Scientist: The target is a STAS domain-containing protein from Methylocystaceae: MITVRLPEILDIRAASPLAAELLHARGNPLTIDASDVAKVGTQCIQVLLSAHATWTADGLPLNVAHPSETLLDALETLGIPFTKISEQESAK

The starting minibinder is: SDLLIMKHIVKELIEALEEADDAGDKADKLFKQWAKDFKDLYELLLKFPGAKKDDPLMLAMSKEVVKILENNGLKGSIKKLNEYLEKIKKMMQ

Backbone model:
């Protein structure tokens, strides 16, 4: 089990470091802690979608824990169900 | 949903480039940094096999944005990206 904590500012400049960190964790069950996220850029959401699709193809769980209201609002604006970035619905 | 995601990505990029255009002497350096950041992300996304299988359209559109940034300067990229944004909006209609 690997845990990756998302930074408060998850903007366009954070997208490449996030993608690299998630690729490094590939091959392991993954929990993404999204509790601190206060600003979200759409490219970071693109990275989360790509990661979830990859973990699904690998047959391993990726779960987004404690999604902030800001992250949930960004997903809603984009019409993306939470299940497209997380295997399980957030328990909170 | 892919078109809506790309619409927002392109819009956010245009806003960042417009901000860079307003930065005076720093404009060219900021443009080159944004162009590099976008290209680096595109190349990393290619390493996610799930992205290629689930989202080939979104990857293809990201590649077009990289081409615009590489082939144009700051102001030219803003112009070309606005044109691309309008194309995306029409595809959504």
């Amino acid at each position: 089990m690997i845990t990756v904590r998302l930074p408060e500012i998850l903007d366009i400049r954070a997208a490449s470091p996030l993608a690299a960190e998630l690729l490094h964790a590939r091959g392991n069950p993954l929990t993404i802690d999204a509790s601190d996220v206060a600003k979200v850029g759409t490219q970071c959401i693109q990275v989360l979608l790509s990661a979830h699709a990859t973990w699904t193809a690998d047959g391993l769980p990726l779960n987004v824990a404690h999604p902030s209201e800001t992250l949930l609002d960004a997903l809603e604006t984009l019409g993306i169900p939470f299940t497209k970035i997380s295997e399980q619905e957030s328990a909170k | 949903s892919d078109l809506l995601i790309m619409k927002h990505i392109v819009k956010e990029l245009i806003e960042a480039l417009e901000e860079a255009d307003d930065a005076g002497d720093k404009a060219d350096k900021l443009f080159k940094q944004w162009a590099k950041d976008f290209k680096d992300l595109y190349e990393l996304l290619l390493k996610f096999p799930g992205a290629k299988k689930d989202d080939p359209l979104m990857l293809a559109m990201s590649k077009e944005v990289v081409k615009i940034l590489e082939n144009n300067g700051l102001k030219g990229s803003i112009k070309k990206l606005n044109e691309y944004l309008e194309k995306i909006k029409k595809m959504m209609q």

Colleague: All structures and binding changes here are computed predictions, not measurements.

Scientist: Does the binder mutation F48K weaken binding?

Colleague: Yes, predicted binding falls sharply. F48 reaches from a loop to target residues A19, L22, L23, S50 and A51. With lysine, the binder has no reliable placement, probably because a charge suits this largely nonpolar patch poorly.

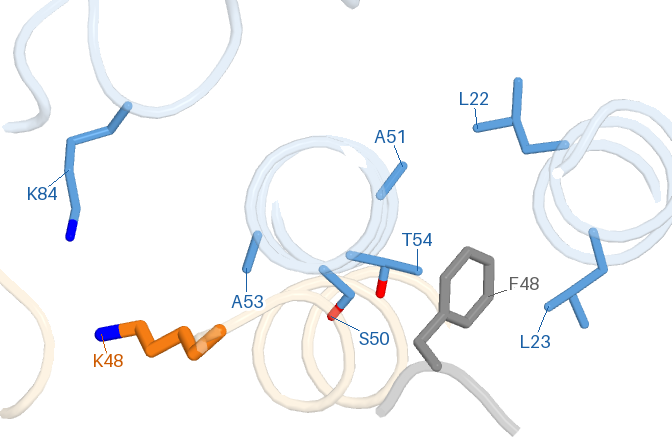
F48K laid onto the earlier pose, with the old side chain gray, the new one orange, and target residues including L22, L23, S50 and A51 blue. Each close-up shows one of several predicted models, with close polar atoms joined by dashes; the text counts only contacts that most of the models share.

Scientist: How would F48R change engagement with the target?

Colleague: It greatly weakens modelled engagement. Arginine finds no steady contact and the binder shifts, separating its I9, L41 and L44 from target Q46, A15 and S16, respectively. A long, charged side chain seems no substitute for the ring.

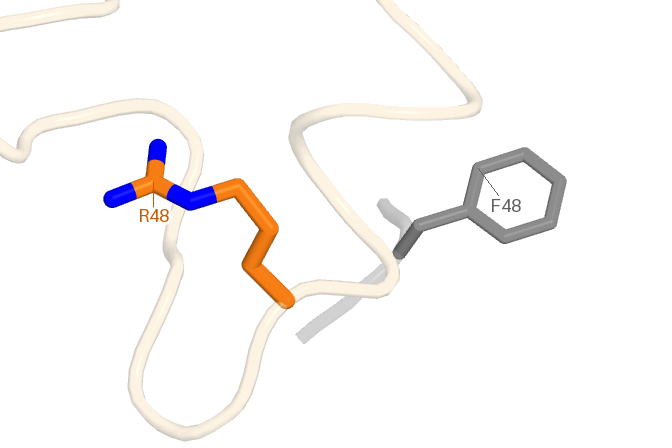
F48R, with the earlier binder laid onto the variant's pose.

Scientist: Would you expect D37N to destabilise the complex?

Colleague: No, it is predicted to stabilise it, and this variant becomes the reference. In helix 2, a salt bridge with target R13 gives way to a hydrogen bond with target S16. A neutral amide may be cheaper to shield from water than a carboxylate.

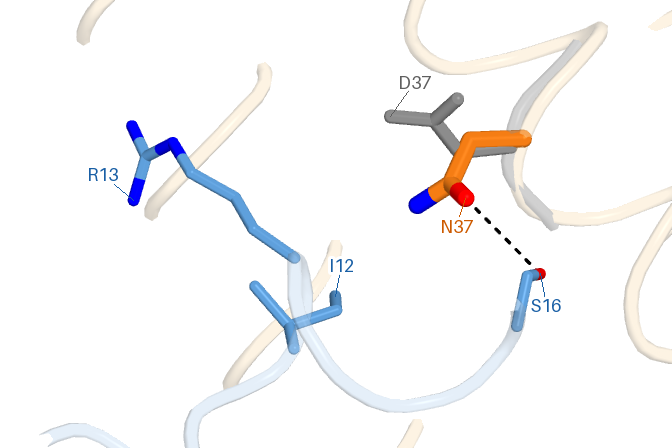
D37N with target I12, R13 and S16.

Scientist: Should the I9T variant bind worse than that reference?

Colleague: Yes, far worse in the prediction. I9, in helix 1, lies against target T42, Q43 and Q46, while threonine keeps only Q43. Binder N37 also loses its hydrogen bond. New contacts from binder F38 and S62 apparently cannot offset the missing nonpolar bulk.

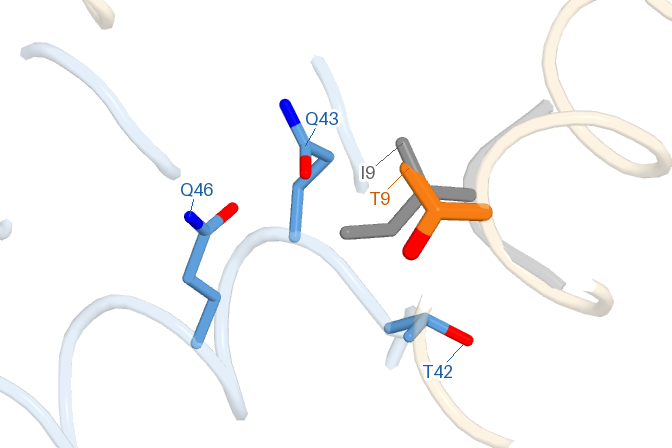
I9T with target T42, Q43 and Q46.

Scientist: Does L4E weaken binding?

Colleague: Yes, computed binding is weaker. This helix 1 position still touches target L78, and binder S62 gains a hydrogen bond to target Q46. The likely cost is placing a charge against leucine.

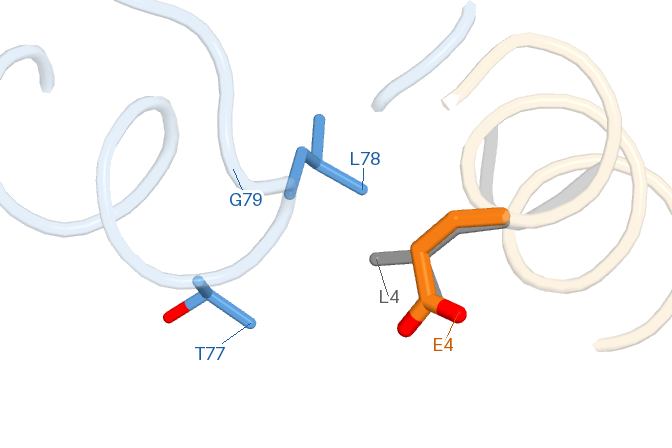
L4E with target T77, L78 and G79.

Scientist: What would F38R do to engagement?

Colleague: It is predicted to weaken it severely. F38, in helix 2, rests against target Q43, whereas the arginine variant has no dependable binding arrangement. That contact alone hardly explains the drop, so perhaps the ring also supports the binder's fold.

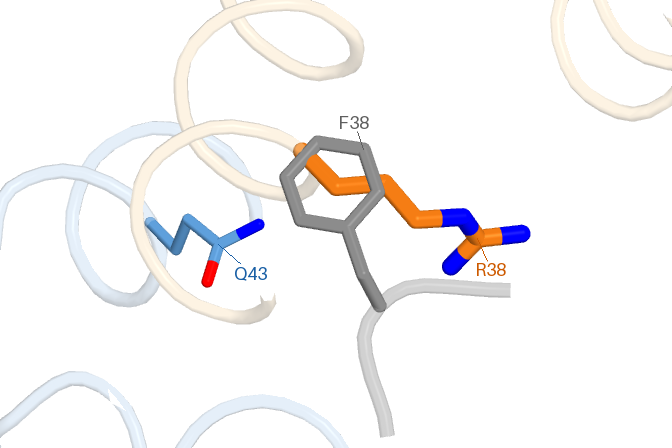
F38R laid onto the earlier pose, with target Q43.

Scientist: Would H8L destabilise the complex?

Colleague: Yes, the complex is expected to be less stable. Leucine keeps histidine's contacts from helix 1 to target T42 and L78, and binder I5 now reaches T42 too. The contacts don't explain the loss.

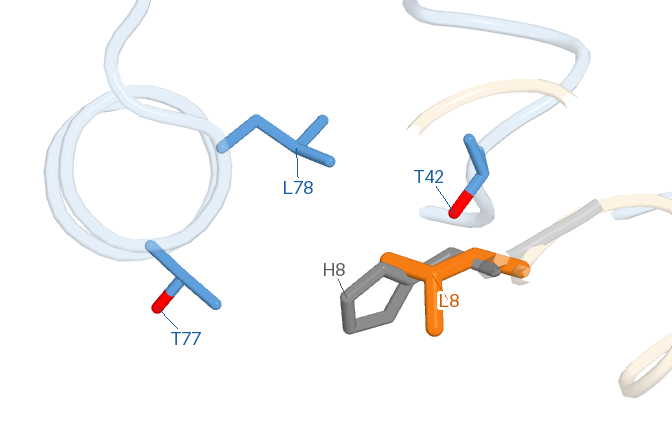
H8L with target T42, T77 and L78.

Scientist: Should F48V bind worse than the reference?

Colleague: Yes, it is predicted to bind worse. Of the target patch under the ring, valine reaches only S50. Other contacts rearrange, with binder N37 and L44 both leaving target S16. Hydrophobicity seems insufficient here without reach.

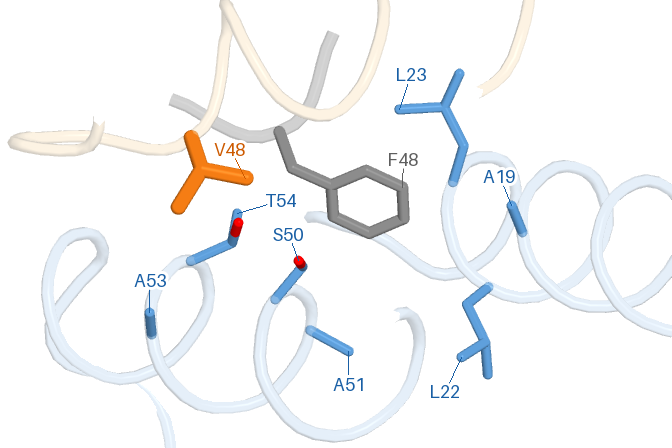
F48V with target A19, L22, L23, S50 and A51.

Scientist: Does L41T weaken binding?

Colleague: No, it strengthens predicted binding and joins D37N in the reference. Threonine keeps leucine's contacts from helix 2 to target A15 and Q43 and adds a hydrogen bond to the target's S16 backbone. Binder N37 loses its bond to that serine, and binder M58 leaves target Q46. A smaller side chain may simply fit better.

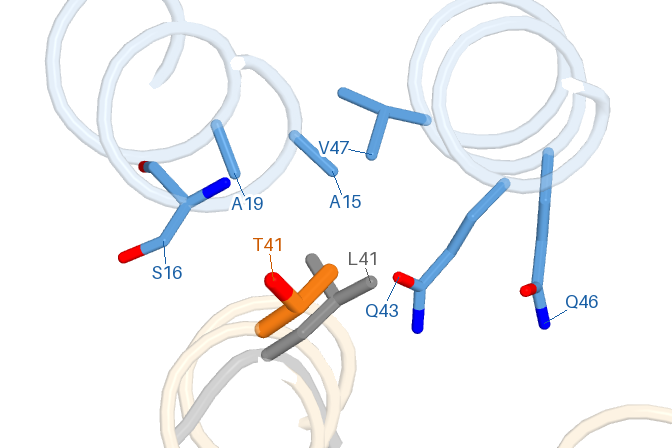
L41T with target A15, S16 and Q43.

Scientist: How would E12W change engagement?

Colleague: Modelled engagement is much weaker. E12, in helix 1, hydrogen-bonds to both the backbone and side chain of target T42. Tryptophan makes no lasting contact, and binder H8 and I9 lose contacts too. The carboxylate probably anchors this helix in a way the bulky ring cannot.

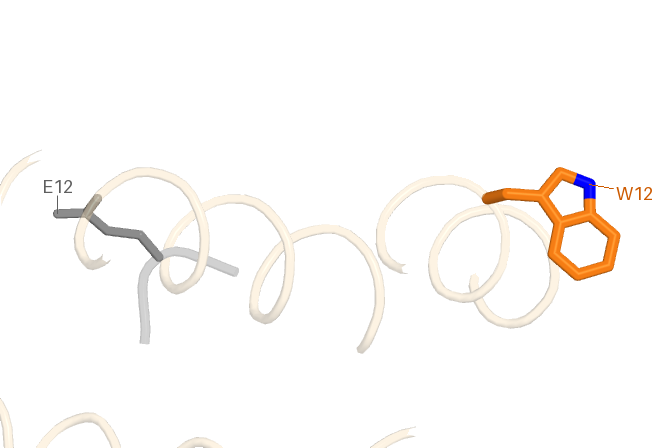
E12W, with the earlier binder laid onto the variant's pose.

Scientist: Would you expect L45P to destabilise the complex?

Colleague: Yes, the predicted destabilisation is large. L45 sits against target Q46 and V47, while proline only grazes target S50. Binder I9 and L44 also lose contacts. Lacking a backbone NH, proline probably distorts helix 2 as well as removing packing.

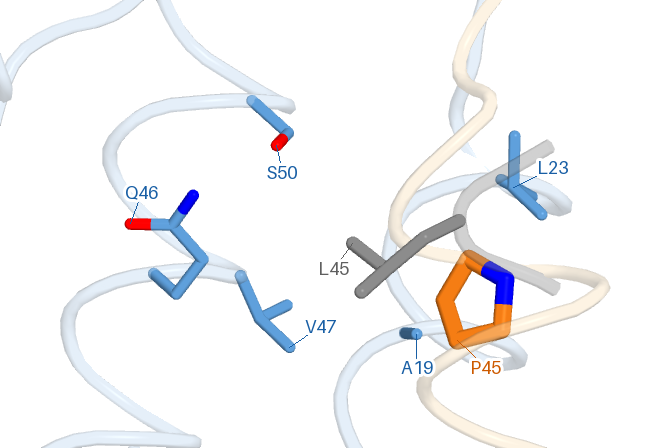
L45P with target Q46, V47 and S50.

Scientist: In deciding what to keep, should we expect L4F to bind worse?

Colleague: No, predicted binding is about the same, and the reference keeps L4. Either side chain meets target L78, which suggests that nonpolar character matters more here than extra size.

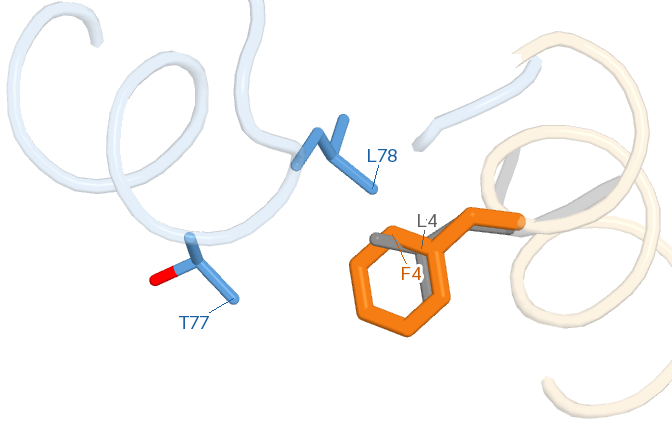
L4F with target T77 and L78.

Scientist: Does D55Y weaken binding?

Colleague: No, computed binding strengthens, and the mutation is carried into the reference. The loop aspartate scarcely reaches target L49, whereas tyrosine settles against it. The ring plausibly covers nonpolar surface that a short, charged side chain cannot use.

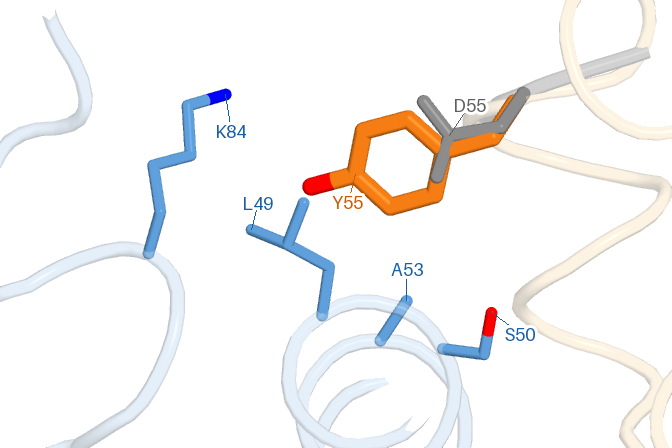
D55Y with target L49, S50, A53 and K84.

Scientist: How would N37Q affect engagement?

Colleague: It leaves predicted engagement about unchanged, so N37 stays. In this reference, asparagine only brushes target I12, R13 and S16, while the longer glutamine leans on R13. Their similar showing suggests that D37N helps by removing charge more than through a particular contact.

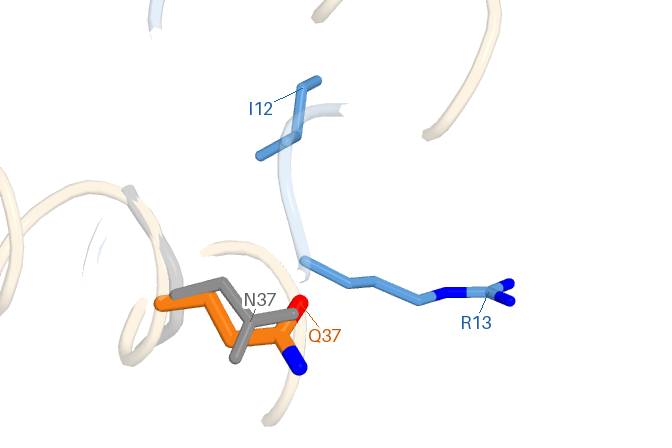
N37Q with target I12 and R13.

Scientist: Would T41A destabilise the complex?

Colleague: No, modelled stability stays about the same, and T41 is retained. Alanine still touches target A15 and S16 but loses Q43 and the hydrogen bond, while binder M58 regains target Q46. Threonine's advantage over leucine may therefore owe more to its size than its hydroxyl.

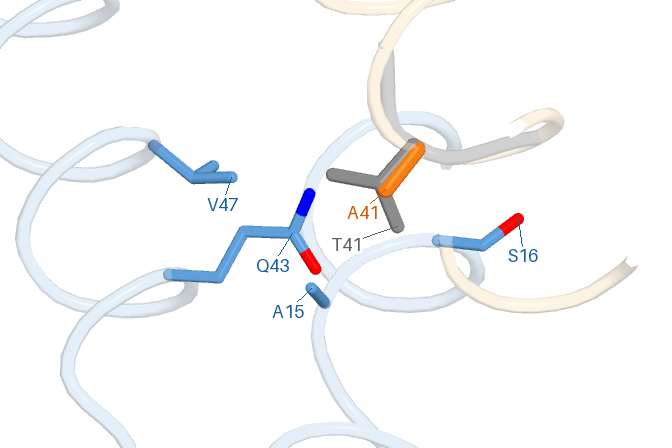
T41A with target A15, S16, Q43 and V47.

Scientist: Should the L44G variant bind worse than the reference?

Colleague: No, it is predicted to bind about as well, and L44 stays. This helix 2 leucine spans target S16, A19, A20 and L23, whereas glycine merely skims L23. New contacts may compensate: binder N37 hydrogen-bonds to the target's I12 backbone, and binder F48 reaches target T54.

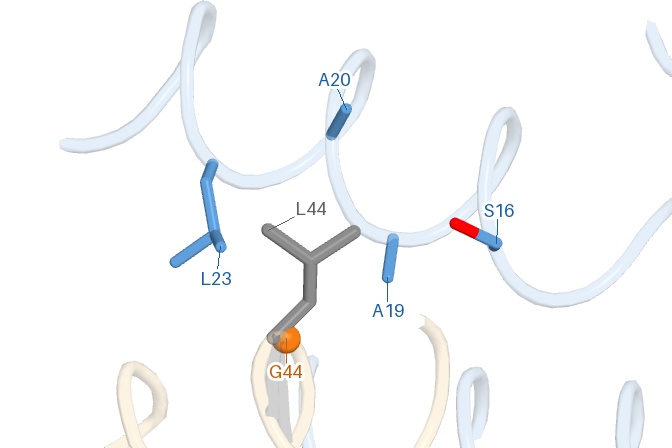
L44G with target S16, A19, A20 and L23.

Scientist: Which design is best overall?

Colleague: The one carrying D37N, L41T and D55Y, predicted to bind far better than the start, with a confidently modelled interface: SDLLIMKHIVKELIEALEEADDAGDKADKLFKQWAKNFKDTYELLLKFPGAKKDYPLMLAMSKEVVKILENNGLKGSIKKLNEYLEKIKKMMQ

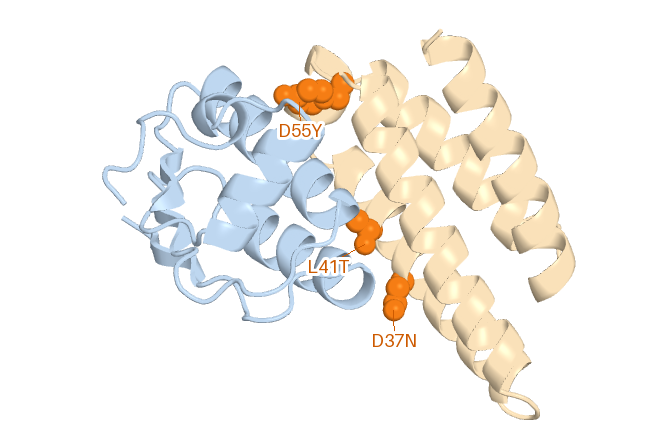
The final complex, with the target pale blue, the binder pale orange, and binder N37, T41 and Y55 as orange spheres.

Scientist: What does this target want from a binder?

Colleague: The predictions favor large nonpolar side chains at the core: binder F48 on the patch around target L22 and L23, and binder I9, F38 and L45 along the target helix from T42 to V47. They also favor binder E12 hydrogen-bonding to target T42, and histidine over leucine at binder position 8.

Elsewhere on the binder, they prefer a nonpolar residue at 4, a neutral amide at 37, a small residue at 41 and tyrosine at 55, while 44 tolerates losing its side chain. They argue against charges at 4, 38 and 48, smaller residues at 9 and 48, tryptophan at 12 and proline at 45.